# Side-chain replacements in a minibinder against a DUF7344 protein

The target was a DUF7344 domain-containing protein from Haloterrigena.

Target sequence: MTECPIVNRNDVEVCSCTAGNVLRLLSNARRRTVVSVLERSERDSMDVDRLVSTLADEHTDMSAETWKMELHHRHLPALEDGDVIEYDSRSGTVRYYRCKLIADVLAAVEANCSRR

Starting binder sequence: SIWEELKNYSWYEVYLSFVKDQGVSDEEIRKYYREIDRLEDEGYSDVEQMKKLVELFKEDGYDFEDFFKRYVRRNQ

Predicted structure:
């Protein structure tokens, strides 16, 4: 479990595990789905292509191509701006910074709401 | 209107086809998604979000209505 502050790959101290940041990022249902996949992974890093295939396999309301477009242009930028992930476009790898508050919010939404 | 016809299609797939057809840059696509996120936060309906997004396309020099007429013909 990652605690704040963390030192990112650019040697900058950041803290993403705040109420305002987490609630803002997790207000979008499809973004919650993305983060849930990252949270379930036993590793802190995941290939974006694997993330796309997992999303498309589990959530058939959008094609893999549409998930990929939304991921690259909507969700990864938002999550990176919130310091929850780091995306390396050269390797295609997403590094996820775990946060207890994110896990708890996701669990609470799943326990009380099935979908948005 | 085009809004009534849009109900017959997946907005996500129409939007994807539009950005490919018009050659919309990655930076513009990110701008459009930032606007969609803002509108969702402000509580706008899906229809109002689409209308506002189409206005933004027009401001950026894209003709969504012409594209969508072609899209409908291709998918009939």
């Amino acid at each position: 479990m990652t605690e704040c502050p963390i030192v990112n790959r650019n040697d900058v101290e950041v803290c993403s595990c705040t109420a305002g940041n987490v609630l803002r990022l997790l207000s979008n249902a499809r973004r919650r789905t993305v983060v849930s996949v990252l949270e379930r992974s036993e590793r802190d890093s995941m290939d974006v292509d694997r993330l796309v295939s997992t999303l498309a396999d589990e959530h058939t309301d959008m094609s893999a191509e549409t998930w990929k477009m939304e991921l690259h242009h909507r969700h990864l930028p938002a999550l990176e701006d919130g310091d929850v992930i780091e995306y390396d476009s050269r390797s295609g790898t997403v590094r996820y910074y775990r946060c207890k508050l994110i896990a708890d919010v996701l669990a609470a939404v799943e326990a009380n709401c099935s979908r948005r | 209107s085009i809004w009534e016809e849009l109900k017959n299609y997946s907005w996500y797939e129409v939007y994807l086809s539009f950005v490919k057809d018009q050659g919309v840059s990655d930076e513009e696509i990110r701008k459009y998604y930032r606007e969609i996120d803002r509108l969702e936060d402000e509580g706008y309906s899906d229809v109002e979000q689409m209308k506002k997004l189409v206005e933004l396309f027009k401001e950026d020099g894209y003709d969504f209505e012409d594209f969508f007429k072609r899209y409908v013909r291709r998918n009939q």

All structures and binding outcomes described here were predicted by computation rather than measured.

## Tyrosine 33 to aspartate

The first candidate changed the binder's tyrosine 33 to aspartate and was strongly disfavored by the calculation. From helix 3, the tyrosine had lain against the target's Met69, Glu70, His73 and Arg74. With aspartate, the complex could not be modelled reliably. A short, charged side chain probably could not replace the ring's broad surface.

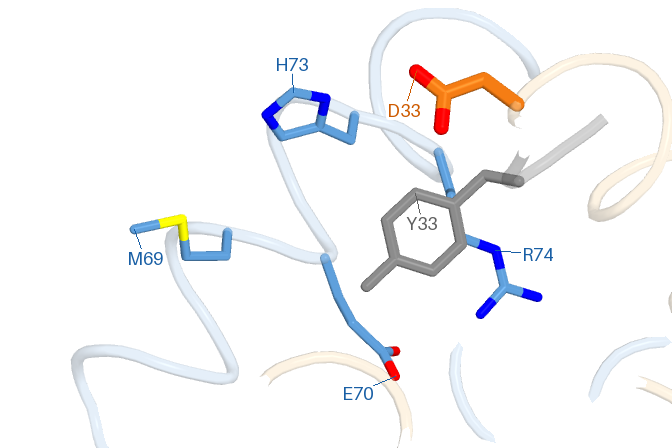
Tyrosine 33 to aspartate beside Met69, Glu70, His73 and Arg74, with the old side chain gray, the new one orange and target residues blue. Each close-up shows one of several predicted models, with close polar atoms joined by dashes; the discussion ignores those that don't recur across predictions.

## Leucine 16 to tyrosine

Changing leucine 16 to tyrosine, in helix 2, was predicted to strengthen binding, and this candidate became the working design. Both residues met the target's Glu65, Thr66 and Met69, but the larger ring may have covered them more fully. Binder Ile29 also gained contact with Met69, while binder Lys20 lost its salt bridge to Glu65.

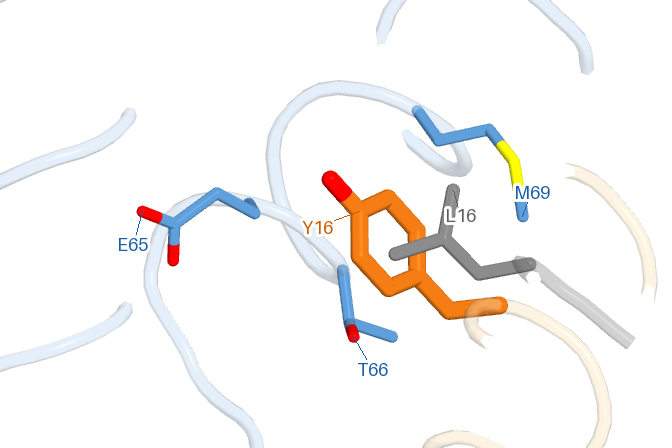
Leucine 16 to tyrosine, with target Glu65, Thr66 and Met69.

## Tyrosine 15 to phenylalanine

Replacing tyrosine 15 with phenylalanine gave a far better predicted binder, which became the working design. Either ring rested against target Met69 from helix 2, so the contacts did not explain the gain. Possibly the hydroxyl had been costly to bury beside the nonpolar methionine.

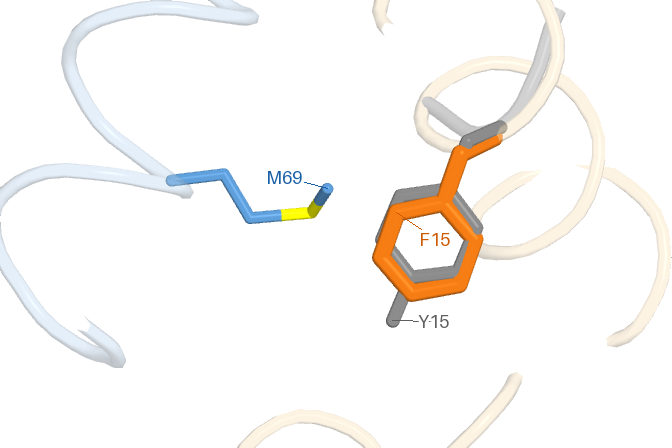
Tyrosine 15 to phenylalanine, with target Met69.

## Glutamate 13 to threonine and isoleucine 36 to lysine

Glutamate 13 to threonine, together with isoleucine 36 to lysine, left predicted binding about the same, and neither was kept. In helix 2, the glutamate had hydrogen-bonded to target Ser63 and Thr66, whereas threonine only grazed Asp61, Met62 and Thr66. In helix 3, lysine brought a like charge near target Arg74, which isoleucine had only brushed. Binder Tyr12 switched its hydrogen bond from target Arg30 to Arg74, perhaps offsetting these apparent costs.

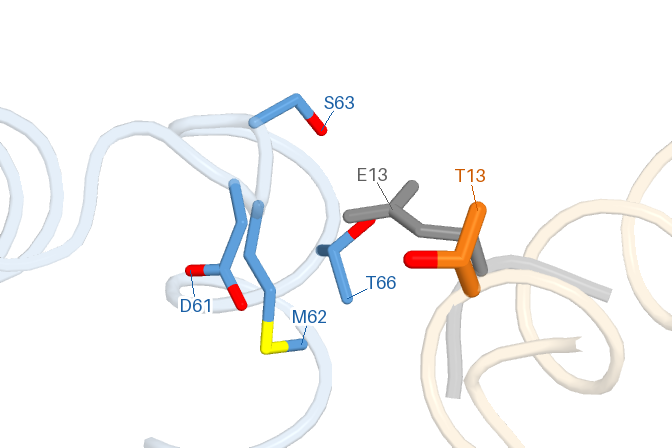
Glutamate 13 to threonine, with target Asp61, Met62, Ser63 and Thr66.

## Phenylalanine 67 to glutamine

The replacement of phenylalanine 67 by glutamine was expected to reduce affinity and was discarded. Neither residue, in helix 5, made lasting contact with the target. The cause may have been indirect, such as poorer packing within the binder.

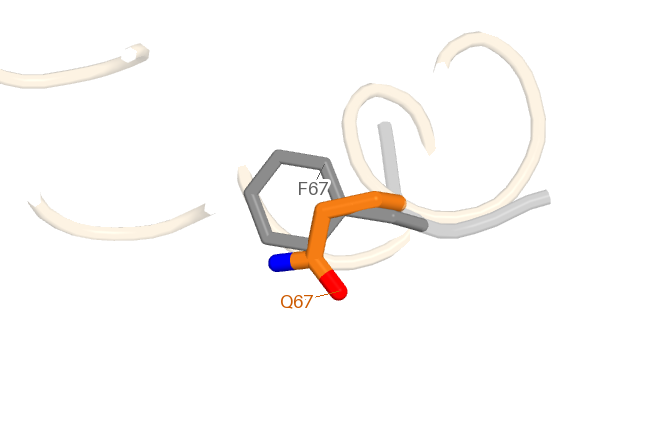
Phenylalanine 67 to glutamine, with no target residue near enough to draw.

## Isoleucine 29 to histidine

Changing isoleucine 29 to histidine produced a much poorer predicted binder. The isoleucine, in helix 3, had fitted against target Met69 and His73, and the candidate yielded no dependable bound arrangement. A flat, polar ring seemed ill suited to a site occupied by branched hydrocarbon.

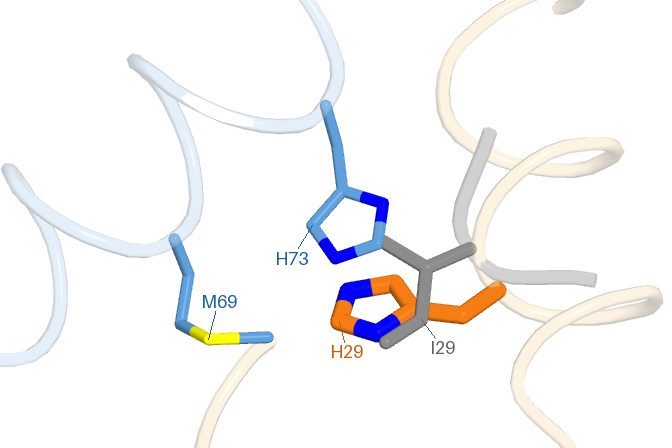
Isoleucine 29 to histidine, with target Met69 and His73.

## Isoleucine 29 to methionine

Isoleucine 29 to methionine was predicted to weaken binding greatly. Methionine still reached target Met69 and His73, but other binder residues lost contacts: Tyr16 with Thr66, Tyr33 with Met69, and Arg30 its hydrogen bond to His73. The site apparently required isoleucine's compact shape as well as its hydrophobicity.

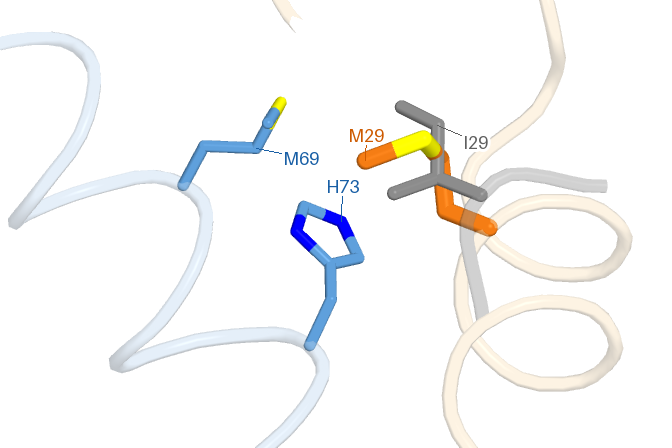
Isoleucine 29 to methionine, with target Met69 and His73.

## Aspartate 26 to serine and glutamate 28 to lysine

The calculation was essentially indifferent to aspartate 26 to serine combined with glutamate 28 to lysine, and the working design stood. Aspartate had leaned on target His73, which serine scarcely reached. Position 28, also in helix 3, stayed clear of the target with either charge. The aspartate's contact therefore looked dispensable, at least in this pairing.

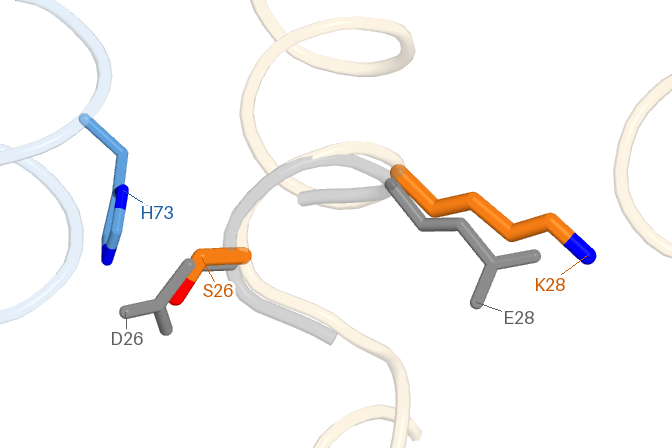
Aspartate 26 to serine and glutamate 28 to lysine, with target His73.

## Valine 19 to isoleucine

With valine 19 changed to isoleucine, the candidate was expected to be a weaker binder. Both side chains touched target Met69 from helix 2. Although no contact was lost, the extra carbon may have crowded a space that valine already filled.

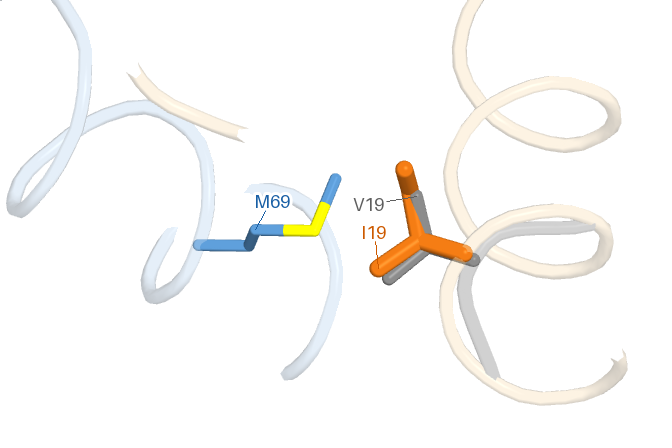
Valine 19 to isoleucine, with target Met69.

## Glycine 23 to lysine

Glycine 23 to lysine made no appreciable difference to predicted affinity and was not adopted. This binder loop position had no persistent target contact before or after, which probably explained its tolerance of a long, charged side chain.

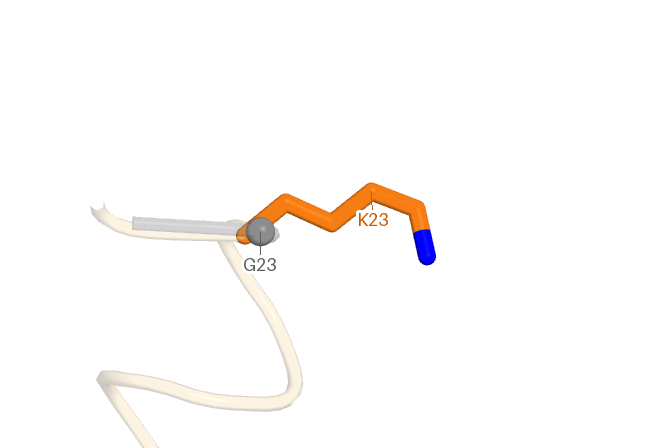
Glycine 23 to lysine, with no target residue near enough to draw.

## Valine 19 to phenylalanine

The calculation heavily disfavored changing valine 19 to phenylalanine. The ring kept valine's contact with target Met69, but binder Phe15 and Ile29 both lost theirs. Together with the milder penalty for isoleucine, this suggested that added bulk here disrupted the cluster around the methionine.

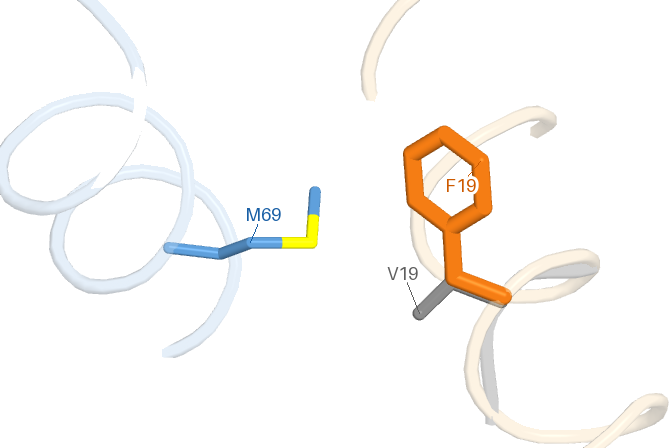
Valine 19 to phenylalanine, with target Met69.

## Tyrosine 33 to valine

Tyrosine 33 to valine was expected to reduce affinity sharply. Valine retained target His73 and Arg74 but fell short of Met69 and Glu70. Binder Tyr16 traded contact with Glu65 for a hydrogen bond to Glu70, and binder Lys20 regained its salt bridge to Glu65. Binder Tyr12 and Phe15, meanwhile, parted from Met62 and Met69 respectively. The new polar links evidently could not compensate for the missing ring.

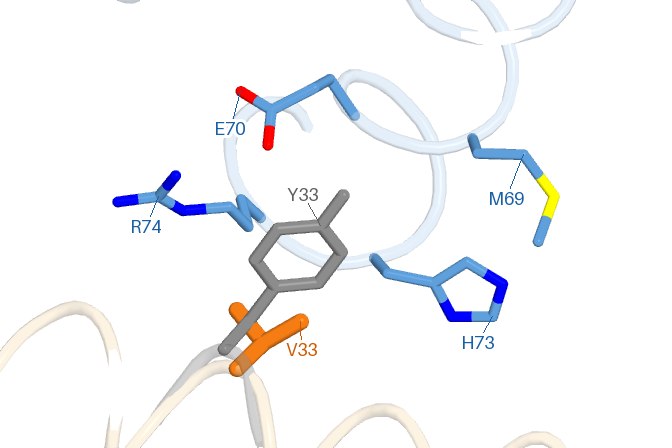
Tyrosine 33 to valine, with target Met69, Glu70, His73 and Arg74.

## Tyrosine 33 to asparagine

Replacing tyrosine 33 with asparagine also gave a far poorer predicted binder. No trustworthy model of the complex emerged to show what became of the tyrosine's contacts. Charged, nonpolar and neutral polar replacements had now all fared badly, pointing to their shared lack of a large aromatic surface.

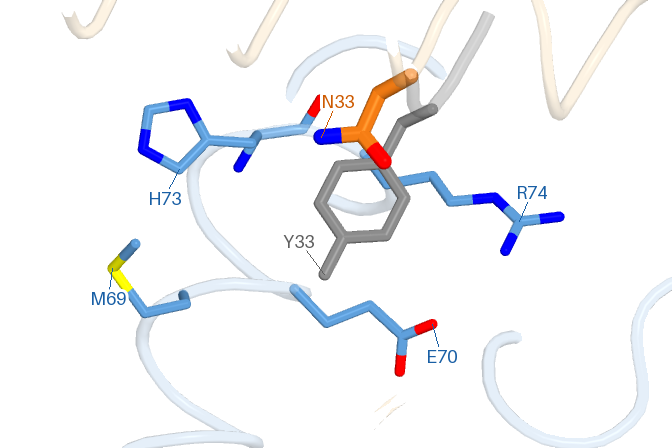
Tyrosine 33 to asparagine, with target Met69, Glu70, His73 and Arg74.

## Phenylalanine 15 to lysine and aspartate 26 to lysine

Phenylalanine 15 to lysine, paired with aspartate 26 to lysine, was predicted to weaken binding severely. Lys15 still touched target Met69 and formed a salt bridge with Glu70, but lay close to the like-charged Arg74. Lys26 preserved contact with target His73.

Binder Tyr33 gained a hydrogen bond to Glu70, and binder Glu40 settled against Asn28. However, binder Ile29 and Tyr33 left Met69, and binder Arg30 lost its hydrogen bond to His73. Charge may have disturbed the nonpolar cluster, though neither lysine could be blamed alone.

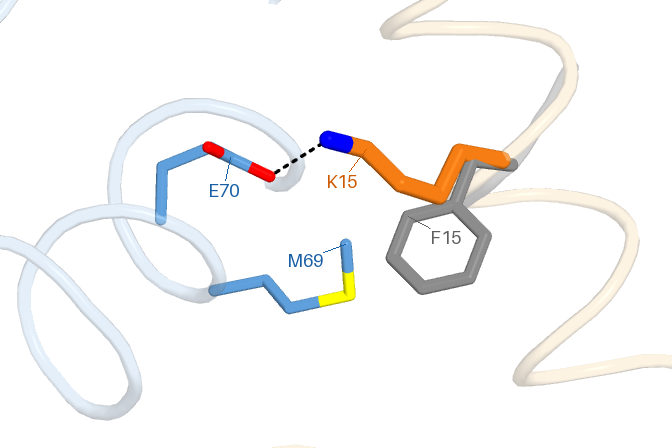
Phenylalanine 15 to lysine, with target Met69 and Glu70.

## Glutamate 13 to phenylalanine

Glutamate 13 to phenylalanine was disfavored by the calculation. The ring still lay against target Thr66 but could not reproduce the hydrogen bonds to that residue or to Ser63 and its backbone. Binder Tyr33 also lost contact with Met69. A nonpolar group seemed a poor match for these hydroxyl-bearing neighbours.

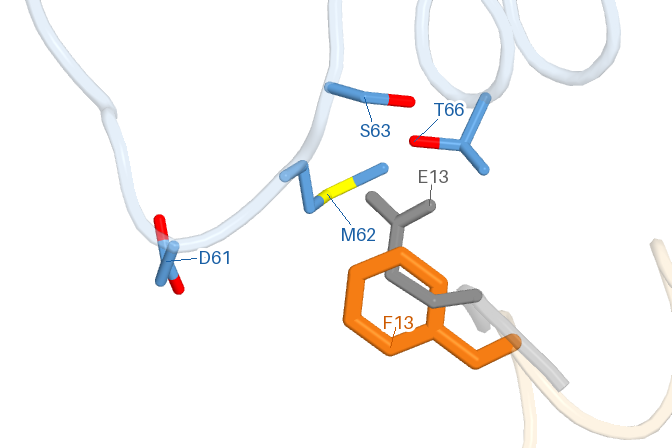
Glutamate 13 to phenylalanine, with target Asp61, Met62, Ser63 and Thr66.

## Isoleucine 29 to tyrosine and arginine 30 to phenylalanine

A candidate combining isoleucine 29 to tyrosine with arginine 30 to phenylalanine was expected to be a much weaker binder. These helix 3 neighbours had both contacted target His73, the arginine with a hydrogen bond, and the altered binder could not be placed with confidence. The result fitted the earlier sensitivity of position 29, leaving the arginine's own importance unresolved.

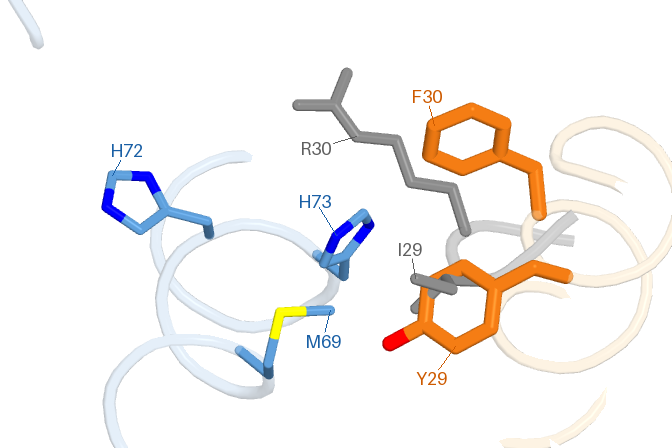
Isoleucine 29 to tyrosine and arginine 30 to phenylalanine, with target Met69, His72 and His73.

## Glutamate 13 to valine and aspartate 26 to glutamine

Predicted affinity fell steeply when glutamate 13 was changed to valine and aspartate 26 to glutamine. Valine gave up the hydrogen bonds to target Ser63 and Thr66 and merely skimmed Asp61, while glutamine stayed against His73. The visible loss was at position 13, but either replacement could have contributed.

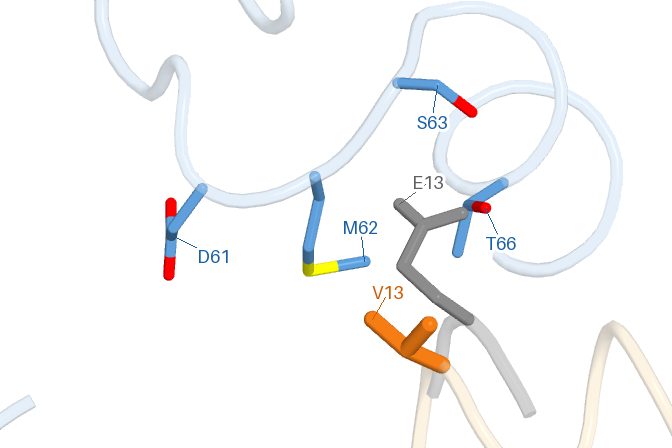
Glutamate 13 to valine, with target Asp61, Met62, Ser63 and Thr66.

## Glutamate 13 to isoleucine

On its own, glutamate 13 to isoleucine was expected to reduce affinity. Like valine, isoleucine lost the hydrogen bonds and made only a glancing contact with target Asp61. Threonine had lost those bonds too, yet was tolerated alongside Lys36, so the site may have preferred polarity in general to any particular bond.

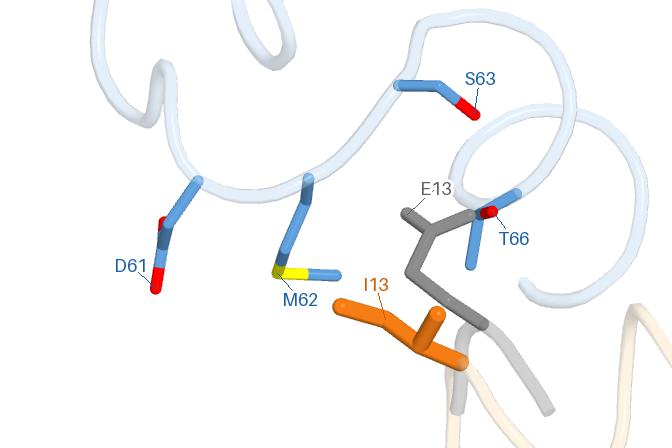
Glutamate 13 to isoleucine, with target Asp61, Met62, Ser63 and Thr66.

## Tyrosine 12 to serine and aspartate 46 to leucine

Tyrosine 12 to serine, with aspartate 46 to leucine, was expected to enhance affinity, and both entered the working design. In helix 2, serine kept the hydrogen bond to target Arg30 while giving up the ring's packing against that arginine and Met62. Position 46, in helix 4, remained out of contact with the target. Binder Asp37 gained packing against target Arg74. The ring thus appeared unnecessary, but the gain could not be assigned to either replacement.

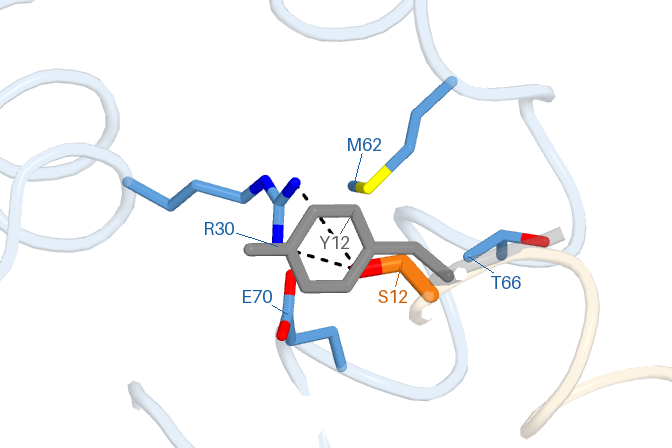
Tyrosine 12 to serine, with target Arg30, Met62, Thr66 and Glu70.

## The final design

The best design carried Ser12, Phe15, Tyr16 and Leu46. It was a far better predicted binder than the starting sequence, with a confidently modelled interface.

Final binder sequence: SIWEELKNYSWSEVFYSFVKDQGVSDEEIRKYYREIDRLEDEGYSLVEQMKKLVELFKEDGYDFEDFFKRYVRRNQ

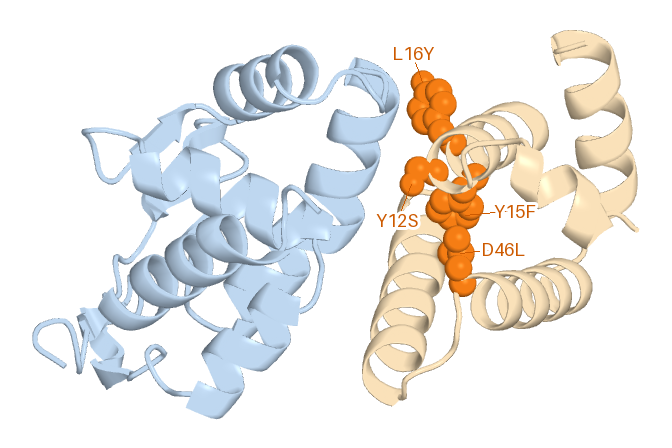
The final complex, with the target pale blue, the binder pale orange and side chains that differ from the start as orange spheres.

## What the target wanted from a binder

The predictions favored a closely fitted, largely nonpolar cluster around target Met69 and the adjoining helical surface, supplied by binder helices 2 and 3. They preferred phenylalanine at binder position 15, tyrosine at 16 and a small valine at 19. Isoleucine at 29 bridged Met69 and His73, and tyrosine at 33 extended the covered surface to Glu70 and Arg74.

Polar contacts surrounded this core. Binder Glu13 hydrogen-bonded to target Ser63 and Thr66, and a small serine sufficed at position 12 to engage target Arg30. Binder Arg30 bonded to target His73 and the His72 backbone. Binder Asp37 paired with target Arg31 and Arg74, and binder Glu40 with Arg74 and Asn28, although neither acidic residue was varied.

The calculations argued against shrinking position 33, enlarging 19, reshaping 29 or making 13 nonpolar. Lysine at 15 was also suspect, although tested only in combination. Even away from the interface, the predictions favored keeping the binder's Phe67. Throughout, new salt bridges and hydrogen bonds did not rescue candidates in which the fit around target Met69 had come apart.